Biochemist: We start with an 86-residue minibinder against part of the non-structural replication polyprotein of Erysimum latent virus, its (+)RNA virus helicase ATP-binding domain.

Target: SGPSPRDRIFTLDGICDFALPKTVDLIHLSGFAGCGKTHPIQQLLKTPHFHNFRVVTPTTNLRSEWKSDMALPAHHNWRFSTWESALLKHAEILVIDEIYKLPRGYLDLSLIADPTVKLVILLGDPLQGEYHSTSAHSSNLRLSSEIPRLLPFIDYYC

Starting binder: MRGRITIRRRKPGKPPVDDPVEFELDDPQSLFLMFKLIVRYIDDGKEEEARRLRRIFNRLYAELSEEDRRSLRERLRRRGLISPNQ

Predicted starting complex, target first:
């Protein structure tokens, strides 16, 4: 049979308009876990003006904590995703918890994957450490942290 | 070709500041993740989303070094995401 759809990914499909000329608002809150930066965001997201949101976490444990803390009805469970599955979701407000635990470029990929994003809320502590792949095979890839790129954008440090 | 977004920063009592930030997606790790996403969109029947990401992927892939392209293909093969003949 002919090539599968996956085999066709390597074929150029004409000249690509790659530019993503959009402006996103960014709110970047930094501080150690438990410093109180998350709860105000969770309360804000419950208000009608901020209803079109989703939340990205690096681990299933943190995803469960967000669900428990916000205590929304079960039909809102789609809003809370670990980082890889979150790339399939769309919402105008993108909340990324523990941004510094995610691989470099994750924010960029998220914005390419979801062109509807208008506001990004980043939570994390650049002093807690960098992304560490759970896969032994990603050690040969560039694993630079987001710290140098995102430090100038910190709005609040607790 | 690089992508760019504009990040708008808002501080109380000050006018907003627009900062361009270049995308950091020209490496094998980012392209590996993008490939997985494209495959998922194809498997889910989301053709328009897959086509848009595929165009971006192909451009960035073509700009990788031969070493990085080989490394990416090897990783994709080990994960069963492309055929062994690629």
């Amino acid at each position: 049979s002919g090539p599968s759809p996956r085999d066709r990914i390597f074929t150029l499909d004409g000249i690509c308009d790659f530019a993503l000329p959009k402006t996103v608002d960014l709110i970047h809150l930094s501080g150690f876990a438990g410093c109180g930066k998350t709860h105000p965001i969770q309360q804000l997201l419950k208000t009608p003006h901020f209803h079109n949101f989703r939340v990205v976490t690096p681990t299933t444990n943190l995803r469960s904590e967000w669900k428990s803390d916000m205590a929304l009805p079960a039909h809102h469970n789609w809003r809370f995703s670990t980082w890889e599955s979150a790339l399939l979701k769309h919402a105008e407000i993108l909340v990324i918890d523990e941004i510094y635990k995610l691989p470099r470029g994750y924010l960029d990929l998220s914005l390419i994957a979801d062109p509807t994003v208008k506001l990004v809320i980043l939570l994390g502590d650049p002093l807690q450490g960098e992304y560490h792949s759970t896969s032994a095979h990603s050690s040969n890839l560039r694993l630079s942290s987001e710290i140098p790129r995102l430090l100038p954008f910190i709005d609040y440090y607790c | 070709m690089r992508g760019r977004i504009t990040i708008r920063r808002r501080k109380p009592g000050k006018p907003p500041v627009d900062d361009p930030v270049e995308f950091e997606l020209d490496d094998p790790q980012s392209l590996f993740l993008m490939f997985k996403l494209i495959v998922r969109y194809i498997d889910d029947g989301k053709e328009e989303e897959a086509r848009r990401l595929r165009r971006i992927f192909n451009r960035l892939y073509a700009e990788l070094s031969e070493e990085d392209r080989r490394s990416l293909r090897e990783r994709l093969r080990r994960r069963g995401l492309i055929s062994p003949n690629q």

How does it sit?

Structural biologist: The binder's first strand pairs with the backbone of target K22, V24 and L26. Its first two helices cover hydrophobic target residues, including I9, F10, F18, L88 and I112, while an acidic loop meets target R104 and R142. Every structure and effect we discuss is predicted, with no measurements involved.

Biochemist: In the binder's loop, L25 touches target D108, L109 and I112. Q29 in helix 1 meets target L141; R75 in helix 3 has no stable contact. Is L25I/Q29L/R75N tolerated without loss of affinity?

Structural biologist: No, predicted affinity falls, so the parent stays. I25 keeps the same partners, but L29 leaves target L141, and binder E24 loses its salt bridge to target R104. Either loss could contribute.

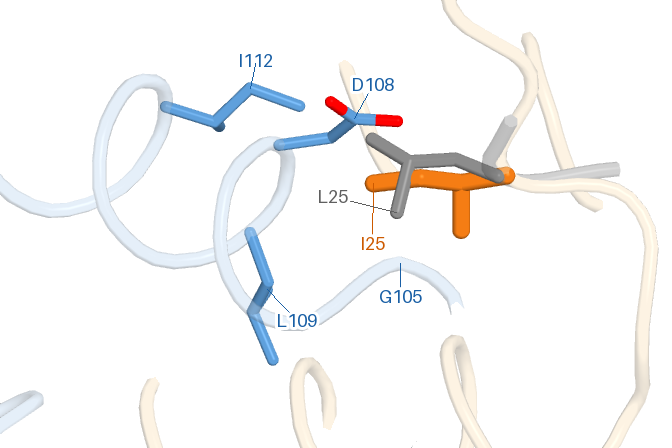
L25I beside target D108, L109 and I112, with the old side chain gray, the new one orange and target residues blue. Each close-up shows one of several predicted models, with close polar atoms joined by dashes; the text follows the consensus of the predictions, so the two can differ.

Biochemist: D43 in helix 1 pairs with target R6. In helix 2, R55 touches target C16 and R51 has no regular partner. How would you characterise the impact of D43Q/R51K/R55Y?

Structural biologist: The modelled bound state is probably destabilised, so we retain the parent. Y55 lies against target G14 and C16, but that may not compensate for the salt bridge that neutral Q43 gives up.

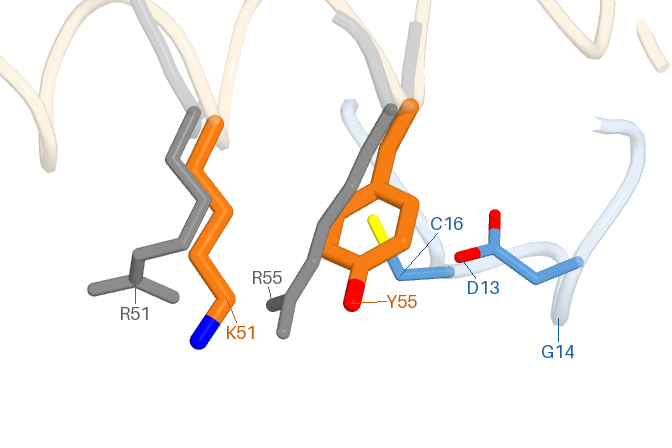
R55Y and R51K with target D13, G14 and C16.

Biochemist: Loop residue G3 grazes target F18. E24 forms salt bridges with target R104 and R142 and also contacts D108 and R149. L33 in helix 1 meets target W83 and L109. Would you keep G3I/E24Q/L33M or drop it?

Structural biologist: Keep it as the new parent; predicted binding improves. I3 rests on target F18, Q24 hydrogen-bonds to target R104 and D108, and M33 shifts to target P103. Covering an aromatic ring with isoleucine plausibly helps, though no mutation can take sole credit.

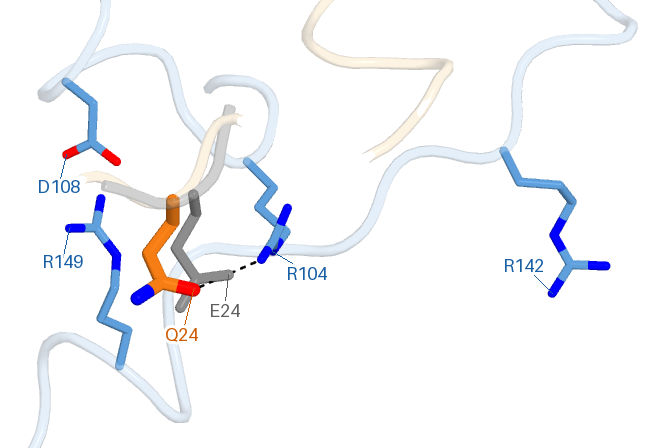
E24Q among target R104, D108, R142 and R149.

Biochemist: Alongside those Q24 bonds, Q29 now touches target L141 and L143, while R59 in helix 2 brushes target I15 and C16. Does it bind better with Q24E/Q29L/R59E?

Structural biologist: No, it is predicted to bind far worse, and we discard it. No reliable arrangement emerges, so contacts cannot explain why. The starting binder accommodates E24, which cautions against blaming that reversal alone.

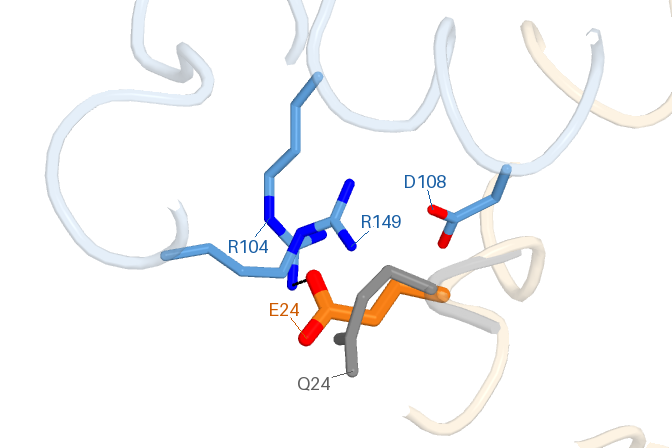
Q24E with target R104, D108 and R149.

Biochemist: V39 in helix 1 contacts target R6. In helix 2, I56 touches target F18 and I112, while N58 hydrogen-bonds to the backbone of target I9 and T11. Is binding lost with V39I/I56V/N58D?

Structural biologist: Yes, computed binding declines. I39 and V56 keep their partners, but D58 disengages. Aspartate lacks asparagine's hydrogen-bond donor, so it may suit that stretch of backbone poorly.

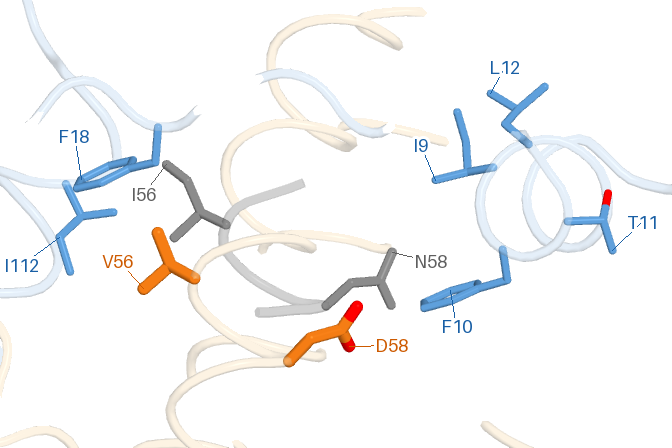
I56V and N58D with target I9, F10, T11, F18 and I112.

Biochemist: In helix 1, R40 and Y41 lean on target L88, and Y41 bonds to the backbone of target L87. R79 in helix 3 makes no lasting contact. Is R40V/Y41W/R79M tolerated?

Structural biologist: No, expected affinity drops sharply, and the mutant cannot be placed with confidence. Valine's shorter reach or the loss of tyrosine's hydroxyl might matter, but that is conjecture.

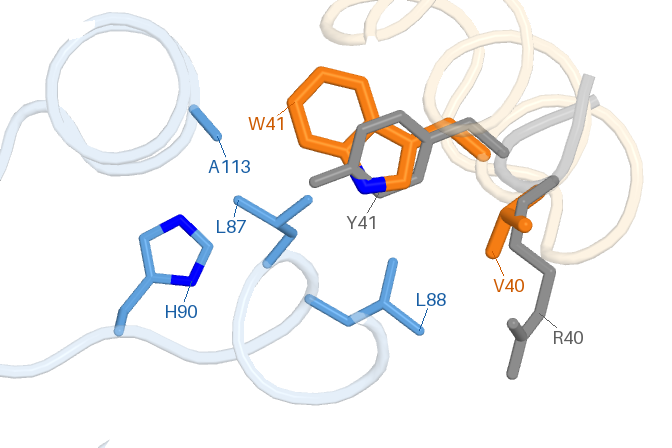
Y41W and R40V near target L87, L88, H90 and A113.

Biochemist: Loop residue K46 only skims target L88. How does K46L affect the bound state?

Structural biologist: It is predicted to be destabilised. L46 finds no stable partner, and elsewhere binder R8 loses its backbone pairing with target L26. Local contacts explain little; this loop may simply prefer a polar side chain.

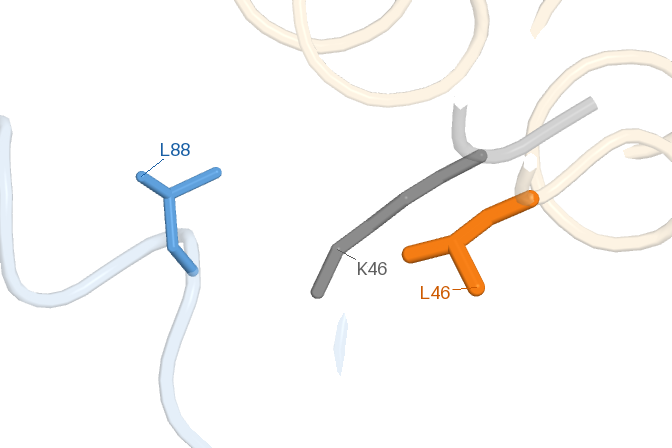
K46L beside target L88.

Biochemist: The parent still has Q24 bonding to target R104 and D108, Q29 against target L141 and L143, and R79 unengaged. Would you keep Q24R/Q29L/R79M?

Structural biologist: Drop it; predicted binding suffers greatly, with no dependable complex to inspect. R24 might be repelled by the target's nearby arginines, although Q29L and R79M also appear in other unfavorable mutants.

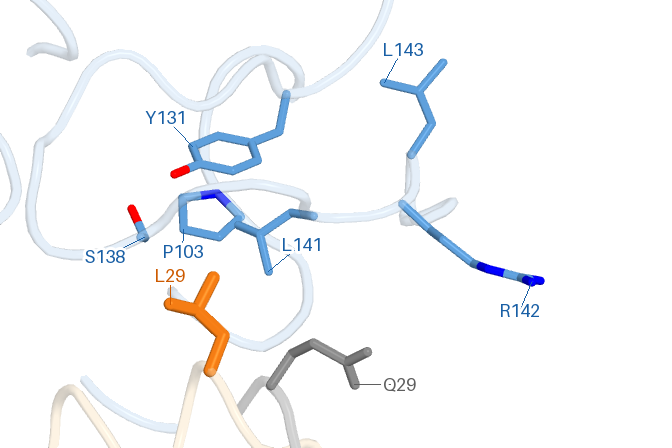
Q29L with target P103, Y131, L141, R142 and L143.

Biochemist: R9 in strand 1 touches target F153, and loop residue P12 has no consistent partner. R54 in helix 2 forms a salt bridge with target D13 and bonds to the target backbone at R8 and T11. Does R9V/P12M/R54Q bind better?

Structural biologist: No, probably worse by prediction. V9 retains target F153 and M12 reaches target Y156, but Q54 loses target D13 and T11. Those polar losses may outweigh the added packing.

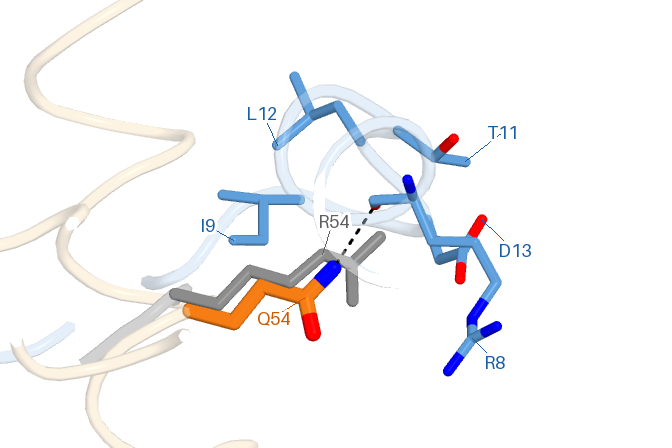
R54Q with target R8, I9, T11 and D13.

Biochemist: R9 and strand 2's D19 both contact target F153, while R40 meets target L88. Is binding lost with R9Y/D19V/R40W?

Structural biologist: Yes, modelled binding declines steeply, and the parent stands. Two bulky aromatics might fit poorly, but there is no trustworthy placement to show the cause.

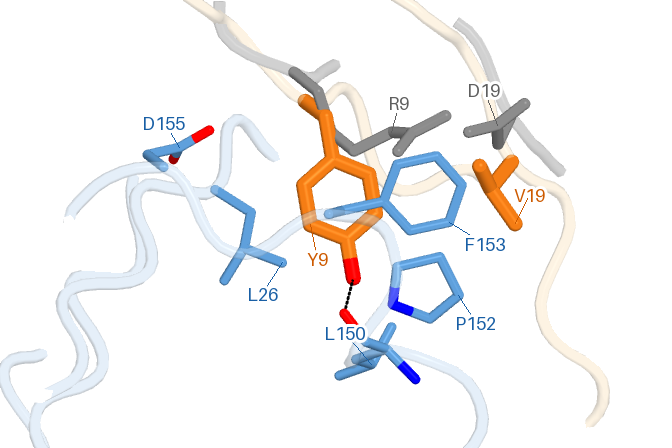
R9Y and D19V with target L26, P152, F153 and D155.

Biochemist: R10 in strand 1 makes a salt bridge with target D25. In helix 1, R40 rests on target L88 and D44 scarcely reaches it. Is R10H/R40K/D44N tolerated without loss of affinity?

Structural biologist: Yes, and predicted affinity even improves, making this the parent. H10 hydrogen-bonds to target D25, K40 preserves the packing, and N44 remains marginal. Lysine's long, flexible chain probably substitutes well for arginine's, but the contacts do not explain the gain; binder D43 even loses its bridge to target R6.

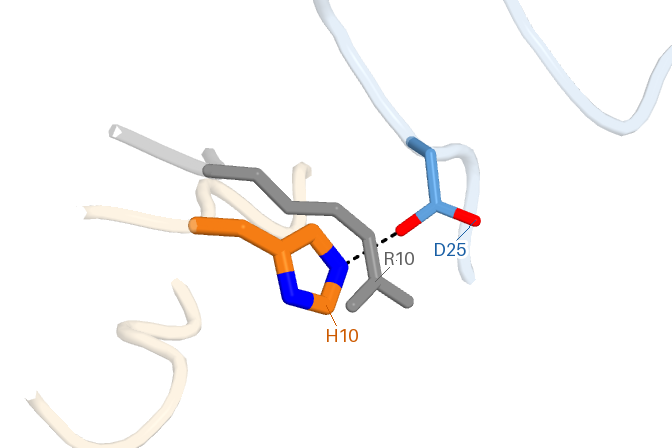
R10H beside target D25.

Biochemist: Loop residue F23 sits against target D108 and I112. How would you characterise the impact of F23L?

Structural biologist: The computed bound state is stabilised, so we carry F23L forward. L23 keeps both partners. Elsewhere, binder P12 reaches target Y156 and binder D43 regains its bridge, although binder L53 and I56 leave target I112. The smaller hydrophobic side chain may let the binder settle more comfortably.

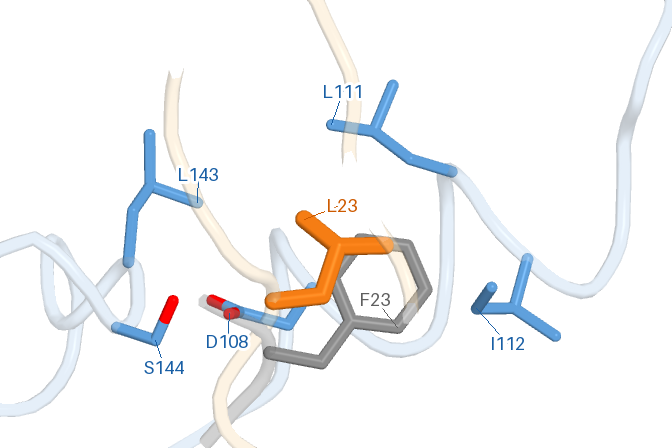
F23L with target D108, L111, I112 and L143.

Biochemist: R4 in strand 1 makes only glancing contact with target L20. Would you keep R4V or drop it?

Structural biologist: Either way; predicted binding hardly shifts, and the parent keeps R4. V4 is just as peripheral, which probably explains the indifference.

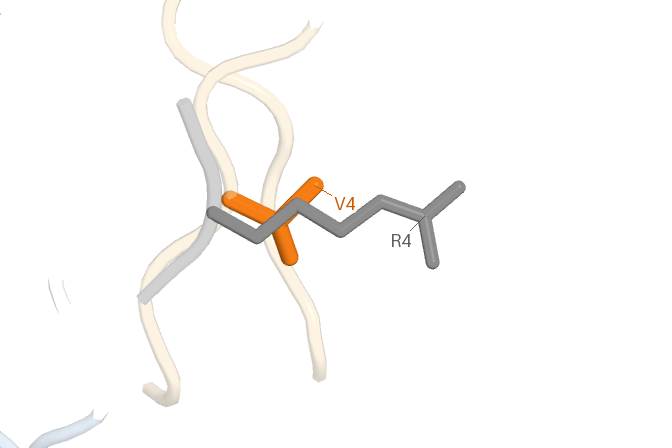
R4V, with no target residue close enough to be drawn.

Biochemist: I7 in strand 1 touches target L26. F35 in helix 1 covers target I9 and F10, and L76 in helix 3 also meets that F10. Does it bind better with I7L/F35M/L76V?

Structural biologist: No, worse in the prediction. All three keep their partners, but binder L37 and K40 leave target L88. Altered side-chain shapes may fit less snugly and shift helix 1.

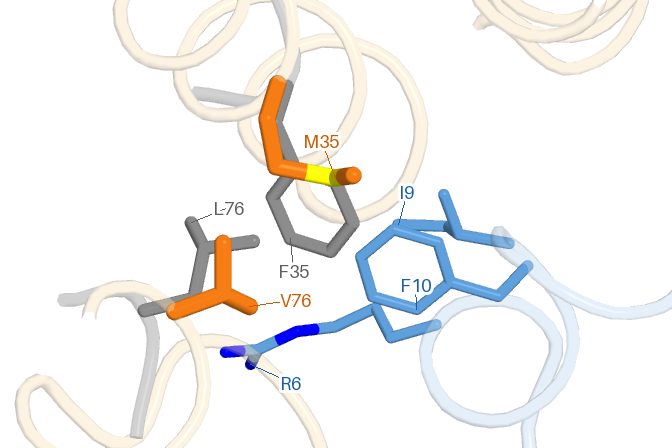
F35M and L76V with target R6, I9 and F10.

Biochemist: Binder R8 pairs with the target backbone at V24 and L26 and lies across target T23 and D25. F35 and helix 2's Y61 share target F10. Is binding lost with R8V/F35I/Y61W?

Structural biologist: Yes, expected binding declines greatly. V8 keeps the strand pairing but loses target T23, and I35 loses target F10, which W61 still touches. Binder H10 also loses its hydrogen bond to target D25. Weakening two patches together may explain the large drop.

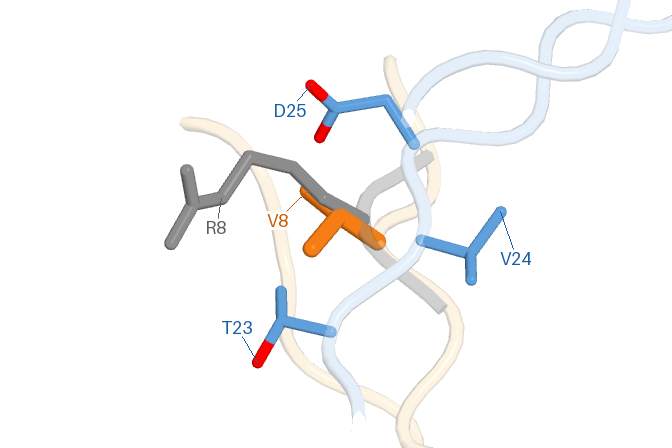
R8V with target T23, V24 and D25.

Biochemist: Which design comes out best overall?

Structural biologist: The one carrying G3I/R10H/F23L/E24Q/L33M/R40K/D44N. It is predicted to bind far better than the start, with a confidently modelled interface.

Final binder: MRIRITIRRHKPGKPPVDDPVELQLDDPQSLFMMFKLIVKYIDNGKEEEARRLRRIFNRLYAELSEEDRRSLRERLRRRGLISPNQ

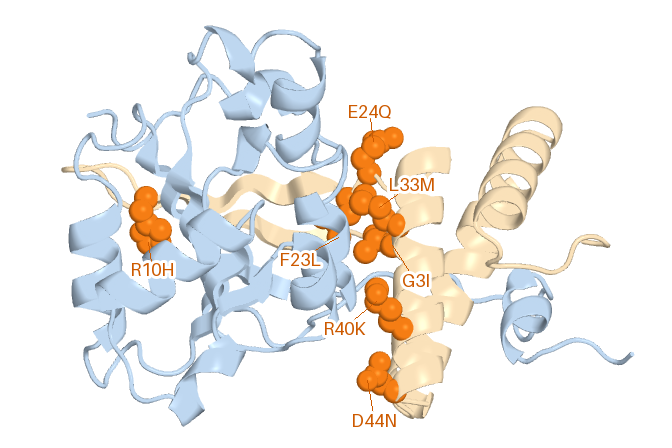
The final complex, with the target pale blue, the binder pale orange and side chains that differ from the start as orange spheres.

Biochemist: What does this target want from a binder?

Structural biologist: The predictions favor a strand pairing through binder T6 and R8, with a hydrogen-bonding residue at 10 for target D25. They also favor broad hydrophobic cover: aromatic F35, F57 and Y61 around target F10, aliphatic I3 and I56 on target F18, and leucines at 23 and 25 against target I112. The preferred polar binder residues are neutral amides at 24 and 58, R54 opposite target D13, and D43 opposite target R6. Long, flexible K40 joins Y41 on target L88.

They disfavor leucine at binder position 46. Because the other mutations come in groups, the remaining cautions are less certain: avoid Q29L, charge at 24 or 58, valine or tryptophan at 40, and removing the aromatic ring at 35.